Designing a minibinder against a Zooshikellaceae DUF465 domain-containing protein

This site asks a binder to cover hydrophobic side chains while accommodating the charges around them. The target, a DUF465 domain-containing protein from Zooshikellaceae, presents helices and a loop on which nonpolar residues lie among acids, bases and glutamines. Burying those polar groups generally costs energy unless they find new partners.

Target sequence: MIRHKHSLVEEFPHYRDKISRLKQENPEFAKLAAEYHEIDHQLHGLQMREIPIDDGFYGSLKRKRVHIKDQIYSALTD

Starting 90-residue minibinder: SEFLKRMAEEFDSIPENIVKSFKRAKDKEQAEDIFNLFKKNISLEKRIVLTNAEKLPKEEQKEVEVIAGKLAENAIKVLKEQYEEFLKSQ

Backbone model:
Amino acid sequence: MIRHKHSLVEEFPHYRDKISRLKQENPEFAKLAAEYHEIDHQLHGLQMREIPIDDGFYGSLKRKRVHIKDQIYSALTD
Amino acid sequence: SEFLKRMAEEFDSIPENIVKSFKRAKDKEQAEDIFNLFKKNISLEKRIVLTNAEKLPKEEQKEVEVIAGKLAENAIKVLKEQYEEFLKSQ
Repeated sequence: MIRHKHSLVEEFPHYRDKISRLKQENPEFAKLAAEYHEIDHQLHGLQMREIPIDDGFYGSLKRKRVHIKDQIYSALTD
Repeated sequence: SEFLKRMAEEFDSIPENIVKSFKRAKDKEQAEDIFNLFKKNISLEKRIVLTNAEKLPKEEQKEVEVIAGKLAENAIKVLKEQYEEFLKSQ
């Protein structure tokens, strides 16, 4: 299993059932969840393989993950 | 439009980051990792922009799709050129 991942369920443990339901019922939410998963996967692989990318790019990926996470939180609390 | 301006600014940084990253590569394996990562990231960035554009009027969504496609195509071109340049230097 991949370590140091930031799955949506780990980030929002009280929303486990709602996340599962919205991913199946709401196409816009499913897209956000998929985008979050993909950027989290890129960050994890980058860290695990120690890929020598520019520090500015690494920072921009982290900020993008936070922005998508905020969009997901807004959908969960709406 | 403000959306198009913000999109262009985010995409404009990708070619620069590619160039800087290949300067850090010390062997072919690292260069391949950089290439594969950016290839996936450019695809993801395009998808994120198109998802965010779904809030816009349909005419503007079409404009975003065309421009994002051109920006992603340019970033892929820079990616391939930088990788080829690295391989020639080995």

The binder meets the site with helices 1 and 2. All structures and outcomes here are computed rather than measured, with each effect judged by comparing predicted interfaces. Every candidate is made from, and compared with, the best design so far. Residues belong to the binder unless marked as the target's.

1. N52Q, in helix 2, is expected to hurt and is not kept. N52 hydrogen-bonds to target Q71, whereas Q52 finds no stable partner. The salt bridge from E29 to target R49 also goes, as does the contact of I48 with target I68. The amide group is unchanged, so the extra methylene probably carries it out of position.

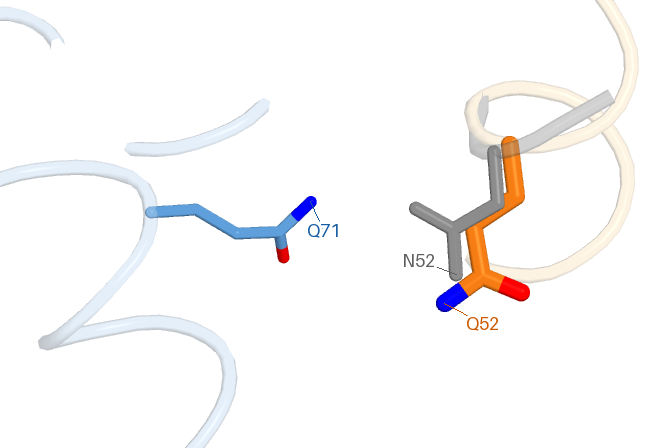
N52Q is shown near target Q71, with the old side chain gray, the new one orange and the target residue blue. The close-ups each come from a single predicted structure, whose polar contacts are dashed; some don't hold up in repeat predictions, and the text doesn't count them.

2. With R24Q, L44N and E54K, the modelled interface deteriorates sharply, and the starting design stays. Beforehand, R24 hydrogen-bonds to the backbone of target P52 and I53, L44 rests against target E35, E38 and I39, and E54 pairs with target K31. The candidate cannot be placed reliably, so its contacts offer no explanation. Losing the nonpolar leucine is one plausible cause.

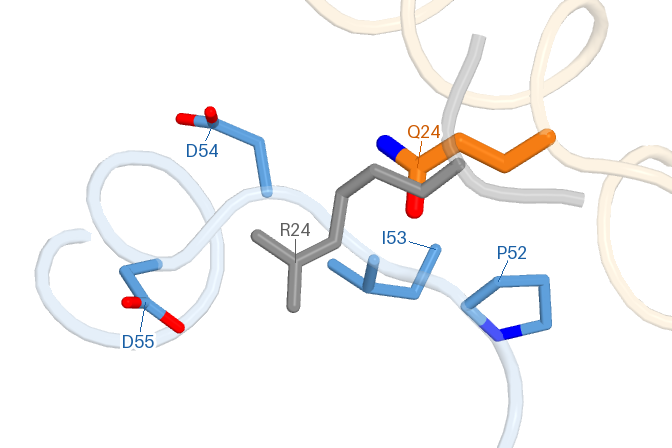
R24Q is shown with target P52, I53, D54 and D55.

3. E54L leaves the modelled interface essentially unchanged and is not adopted. In helix 2, E54 forms a salt bridge with target K31 but also lies near the negative target E28. Leucine lies against both, so losing an attraction may be offset by shedding a repulsion and adding packing.

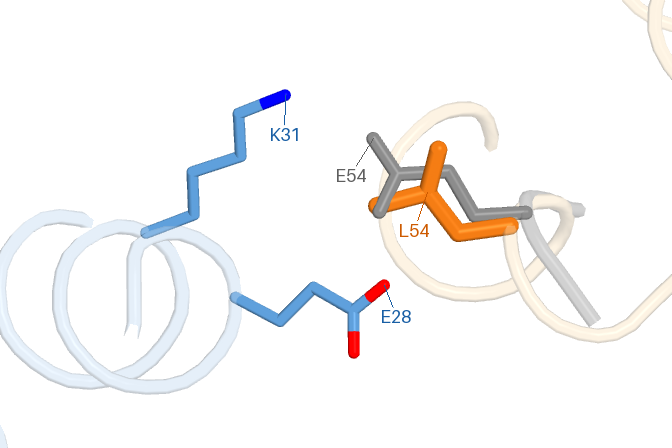
E54L is shown with target E28 and K31.

4. N17R, S21G and I48V together are expected to hurt greatly and are dropped. R17 still touches target F57, but G21 gives up serine's contact with target I53 and its hydrogen bond to the target D54 backbone. The shorter V48 retains target E35 and K64 while losing target I68. Thinner packing on both helices may be responsible, and glycine may also loosen helix 1.

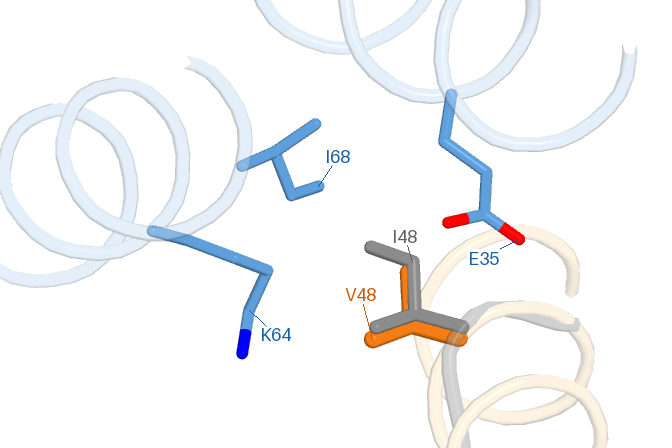
I48V appears with target E35, K64 and I68.

5. With R24K, I34V and K40A, the modelled interface improves, making this the best design so far. K24 loses arginine's hydrogen bond to target P52 but still lies against it, keeps the bond to the target I53 backbone and adds a salt bridge with target D55. V34 stays on target P52. The bond from position 40 to target Q42 uses the binder's backbone, so alanine preserves it. The new charge pair may help, although no change is tested alone.

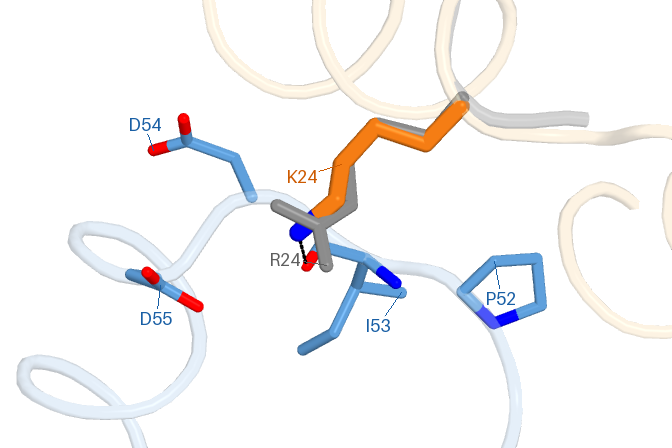
R24K appears with target P52, I53, D54 and D55.

6. S21P, K24R and R47H make the modelled interface deteriorate badly, and none is kept. P21 loses the hydrogen bond to the target D54 backbone. R24 pairs with target D54 instead of D55 and no longer bonds to the target I53 backbone. H47 gains a hydrogen bond to target E35, which evidently does not compensate. A weaker hold on the loop, perhaps with proline distorting helix 1, could explain the result.

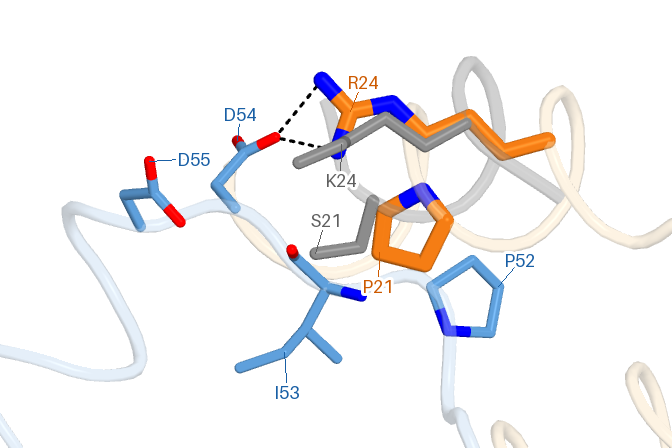
K24R and S21P are drawn with target P52, I53, D54 and D55.

7. Q30P is expected to make little difference and is not carried forward. Both side chains rest on target P52. Position 30 lies near the start of helix 2, where proline is generally easier to accommodate than in mid-helix.

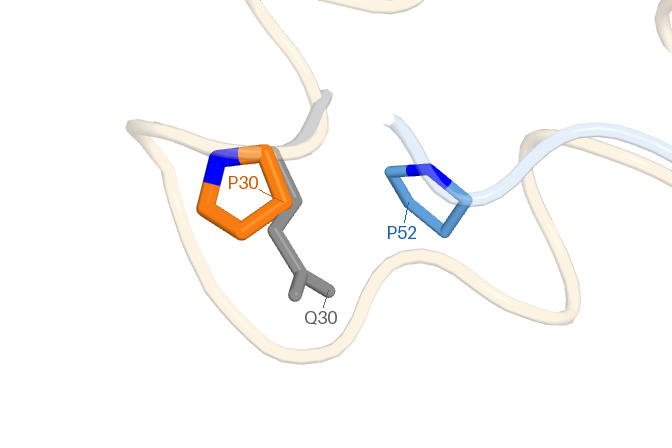
Q30P is shown beside target P52.

8. After N17P, V34L and E54Q, the modelled interface holds level, and the best design so far stands. P17 adds target D54 to its contact with target F57, L34 spreads across target I51, P52 and I53, and Q54 hydrogen-bonds to target K31 in place of the salt bridge. However, L37, I48 and T51 each lose some packing, so gains and losses may cancel.

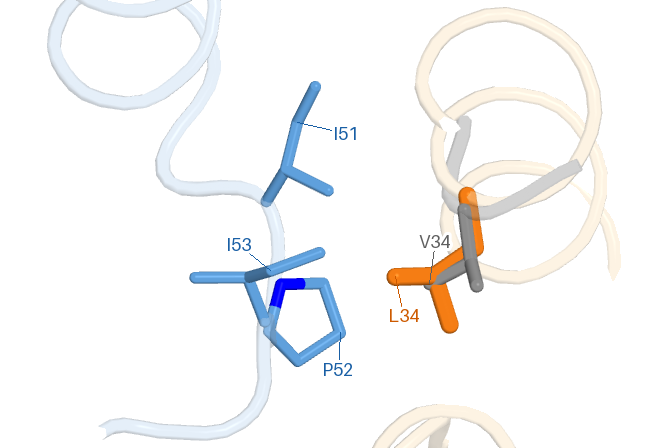
V34L is drawn with target I51, P52 and I53.

9. A40V alone is expected to hurt severely, so alanine stays. Valine lies against target Q42, but the backbone hydrogen bond to that residue disappears. Farther away, E10 loses target K64, and K20 and S21 lose their contacts with target D54. Because the longer lysine also allows the bond to target Q42, the likely problem is branching next to the backbone, which may shift how the binder sits.

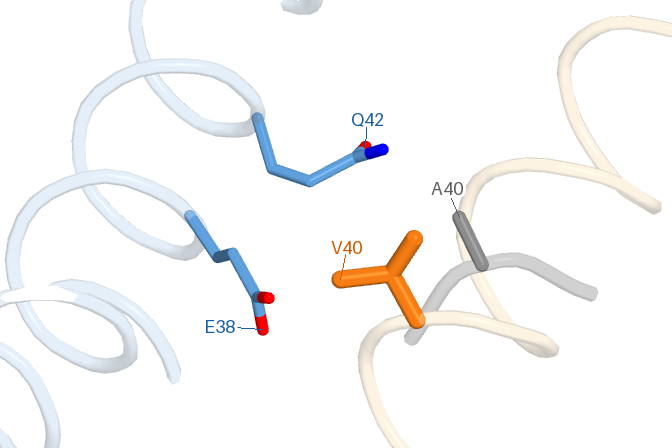
A40V appears with target E38 and Q42.

10. The combination F38T, E45Q and E54R has no clear effect on the modelled interface and is set aside. T38 still touches target F57, and Q45 replaces the salt bridge to target K64 with a hydrogen bond and packing. R54 pairs with target E28 but sits near the positive target K31, mirroring glutamate's compromise. Each helix 2 contact seems to find a comparable substitute.

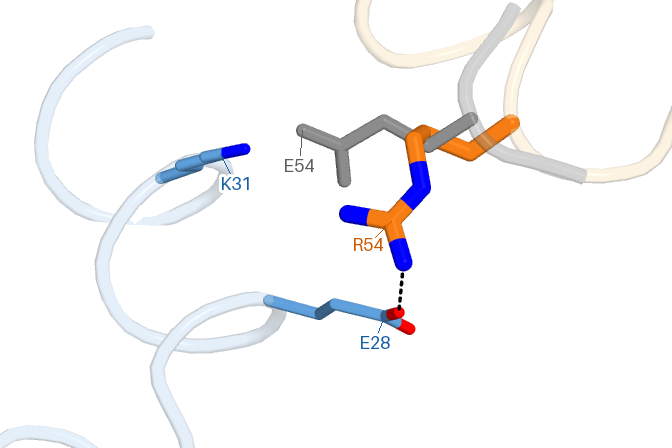
E54R is shown with target E28 and K31.

11. E10L, in helix 1, is expected neither to help nor to hurt, and E10 remains. The salt bridge with target K64 gives way to a glancing contact. That bridge appears dispensable, possibly because E45 also pairs with the same lysine.

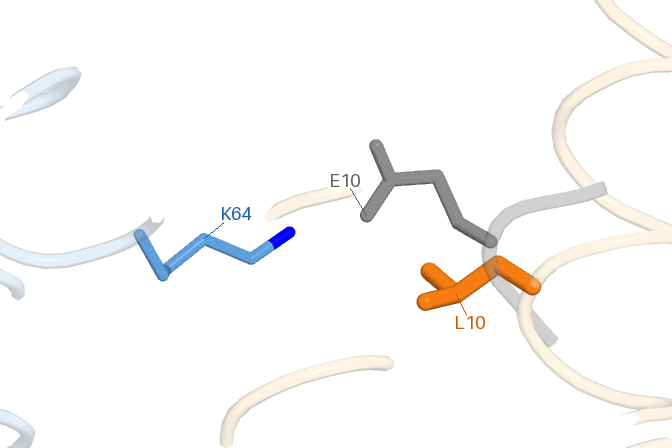
E10L is drawn near target K64.

12. With E10K, L37Y and T51E, the modelled interface deteriorates steeply, and the candidate is discarded. Y37 hydrogen-bonds to target Q42 and reaches target I53 and F57. K10 loses the bridge to target K64, while E51 loses threonine's hydrogen bond and packing with target E35. Both new charges match those of the former partners, so repulsion is plausible, but tyrosine's own effect cannot be separated.

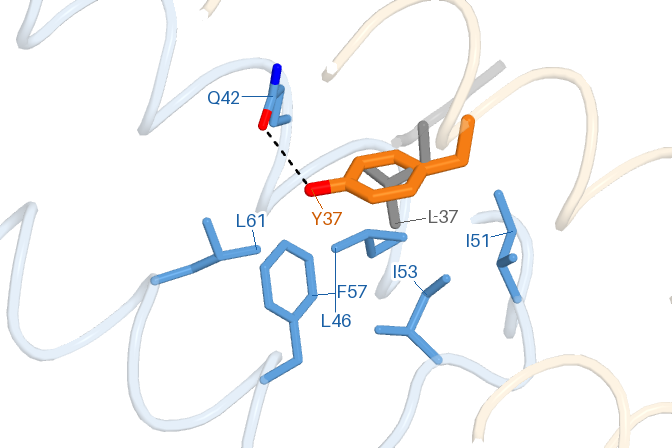
L37Y appears among target Q42, L46, I51, I53, F57 and L61.

13. N17H, S21N and V34W are expected to hurt and are not retained. H17 gains a hydrogen bond to target D54, while N21 loses serine's bond to that residue's backbone. W34 lies against target R49 and I53 instead of P52, and K24 rearranges, losing its bridge to target D55. The larger side chains seem to disturb the fit around the loop despite making new contacts.

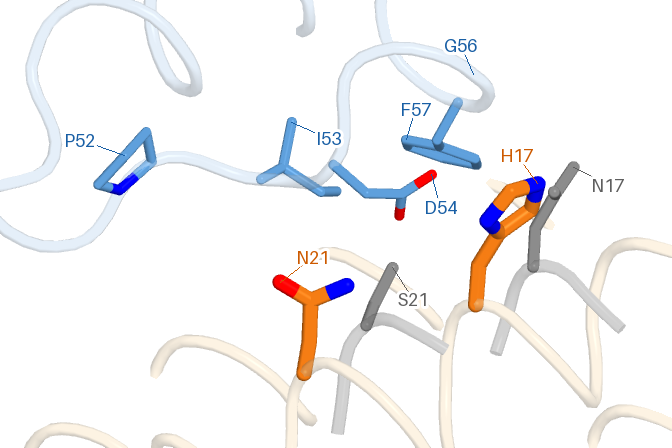
S21N and N17H are shown with target P52, I53, D54, G56 and F57.

14. Q30H, N41S and L44I bring a large deterioration in the modelled interface and are dropped. Before the changes, Q30 touches target P52, N41 hydrogen-bonds to target Q42 and touches target F57, and L44 sits against the helix bearing target I39. No dependable arrangement emerges afterwards, leaving the cause unresolved. Candidate 2 also alters L44 and behaves similarly, which suggests, without proving, that leucine matters here.

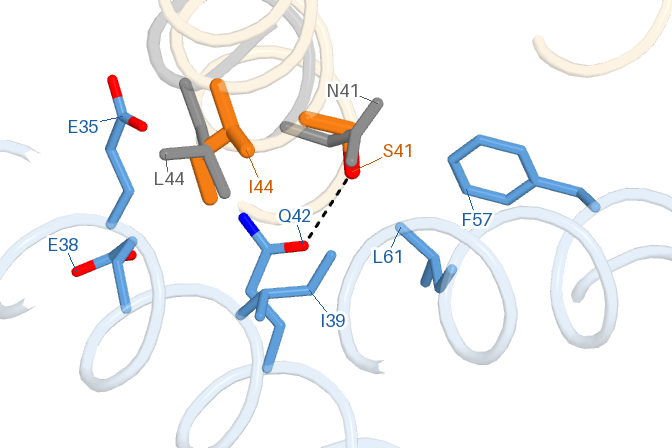
L44I and N41S are drawn with target E35, E38, I39, Q42, F57 and L61.

15. L37F is expected to help and joins the best design so far. In helix 2, leucine touches target Q42, L46 and I51. Phenylalanine keeps target Q42 and L46 and trades target I51 for I53, F57 and L61, probably filling this hydrophobic patch more fully. Helix 1 adjusts too: I14 reaches target F57, K20 forms a salt bridge with target D54, and S21 moves its hydrogen bond to the target P52 backbone, while S21 and K24 let go of target I53.

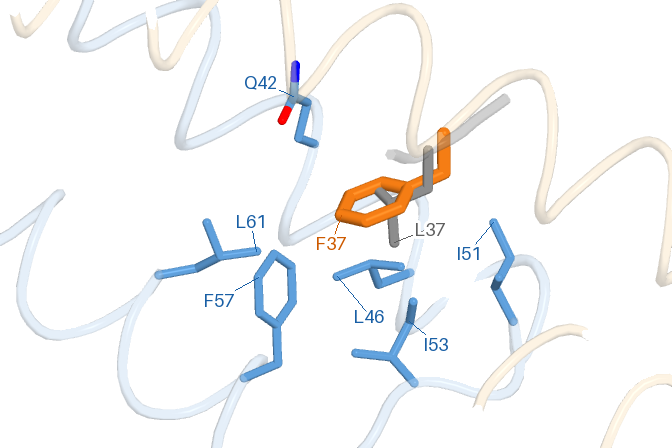
L37F appears among target Q42, L46, I51, I53, F57 and L61.

16. R47K leaves the modelled interface about where it was and is not adopted. Arginine only grazes target A34, E35 and E38, whereas lysine forms a salt bridge with target E38. A charge pair at the edge of the interface may gain little over contact with water.

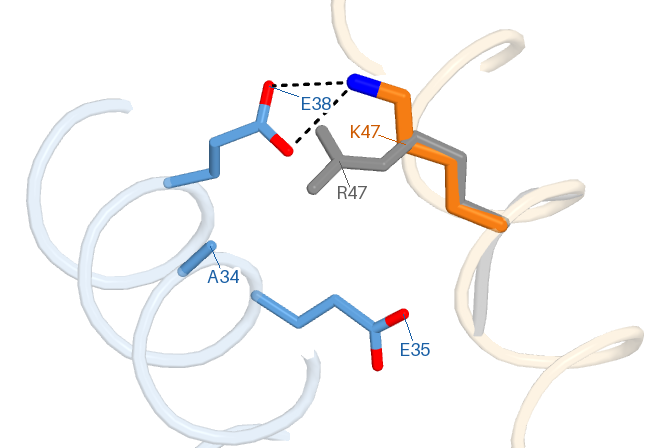
R47K is shown with target A34, E35 and E38.

The best design overall is candidate 15, carrying R24K, I34V, L37F and K40A. Its interface is predicted with confidence and is much improved over that of the starting design.

Final sequence: SEFLKRMAEEFDSIPENIVKSFKKAKDKEQAEDVFNFFKANISLEKRIVLTNAEKLPKEEQKEVEVIAGKLAENAIKVLKEQYEEFLKSQ

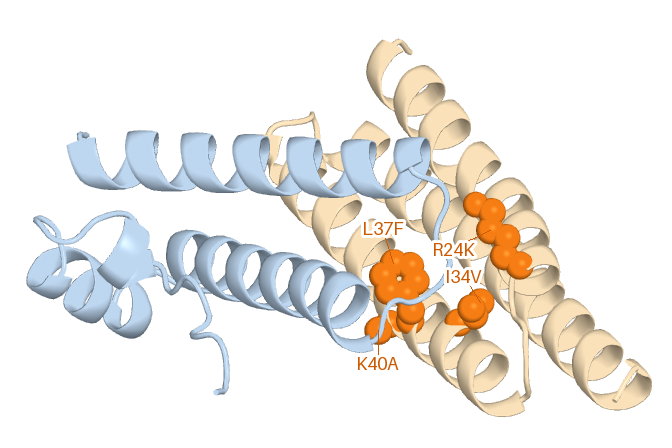
The final complex is shown with the target pale blue, the binder pale orange and the side chains that differ from the start as orange spheres.

The predictions favor a nonpolar center on helix 2. The clearest evidence is for phenylalanine at 37, against target L46, I53, F57 and L61. L44 and I48 extend the packing toward target I39 and I68, although both are varied only alongside other changes. Around this center, the favored design has alanine at 40 and asparagine at 41 bonding to target Q42, threonine at 51 bonding to target E35, and asparagine at 52 bonding to target Q71. At the target's loop, it uses a small hydrogen-bonding serine at 21, lysine at 24 and a modest aliphatic side chain at 34.

Positions 10, 30, 47 and 54 tolerate some substitutions, and adding or removing a peripheral salt bridge alone does little. The predictions argue against valine at 40 and a longer amide at 52. Less certainly, since the changes come in groups, they also disfavor replacing L44, glycine or proline at 21, bulky residues crowding the loop, and like charges facing target E35 or K64.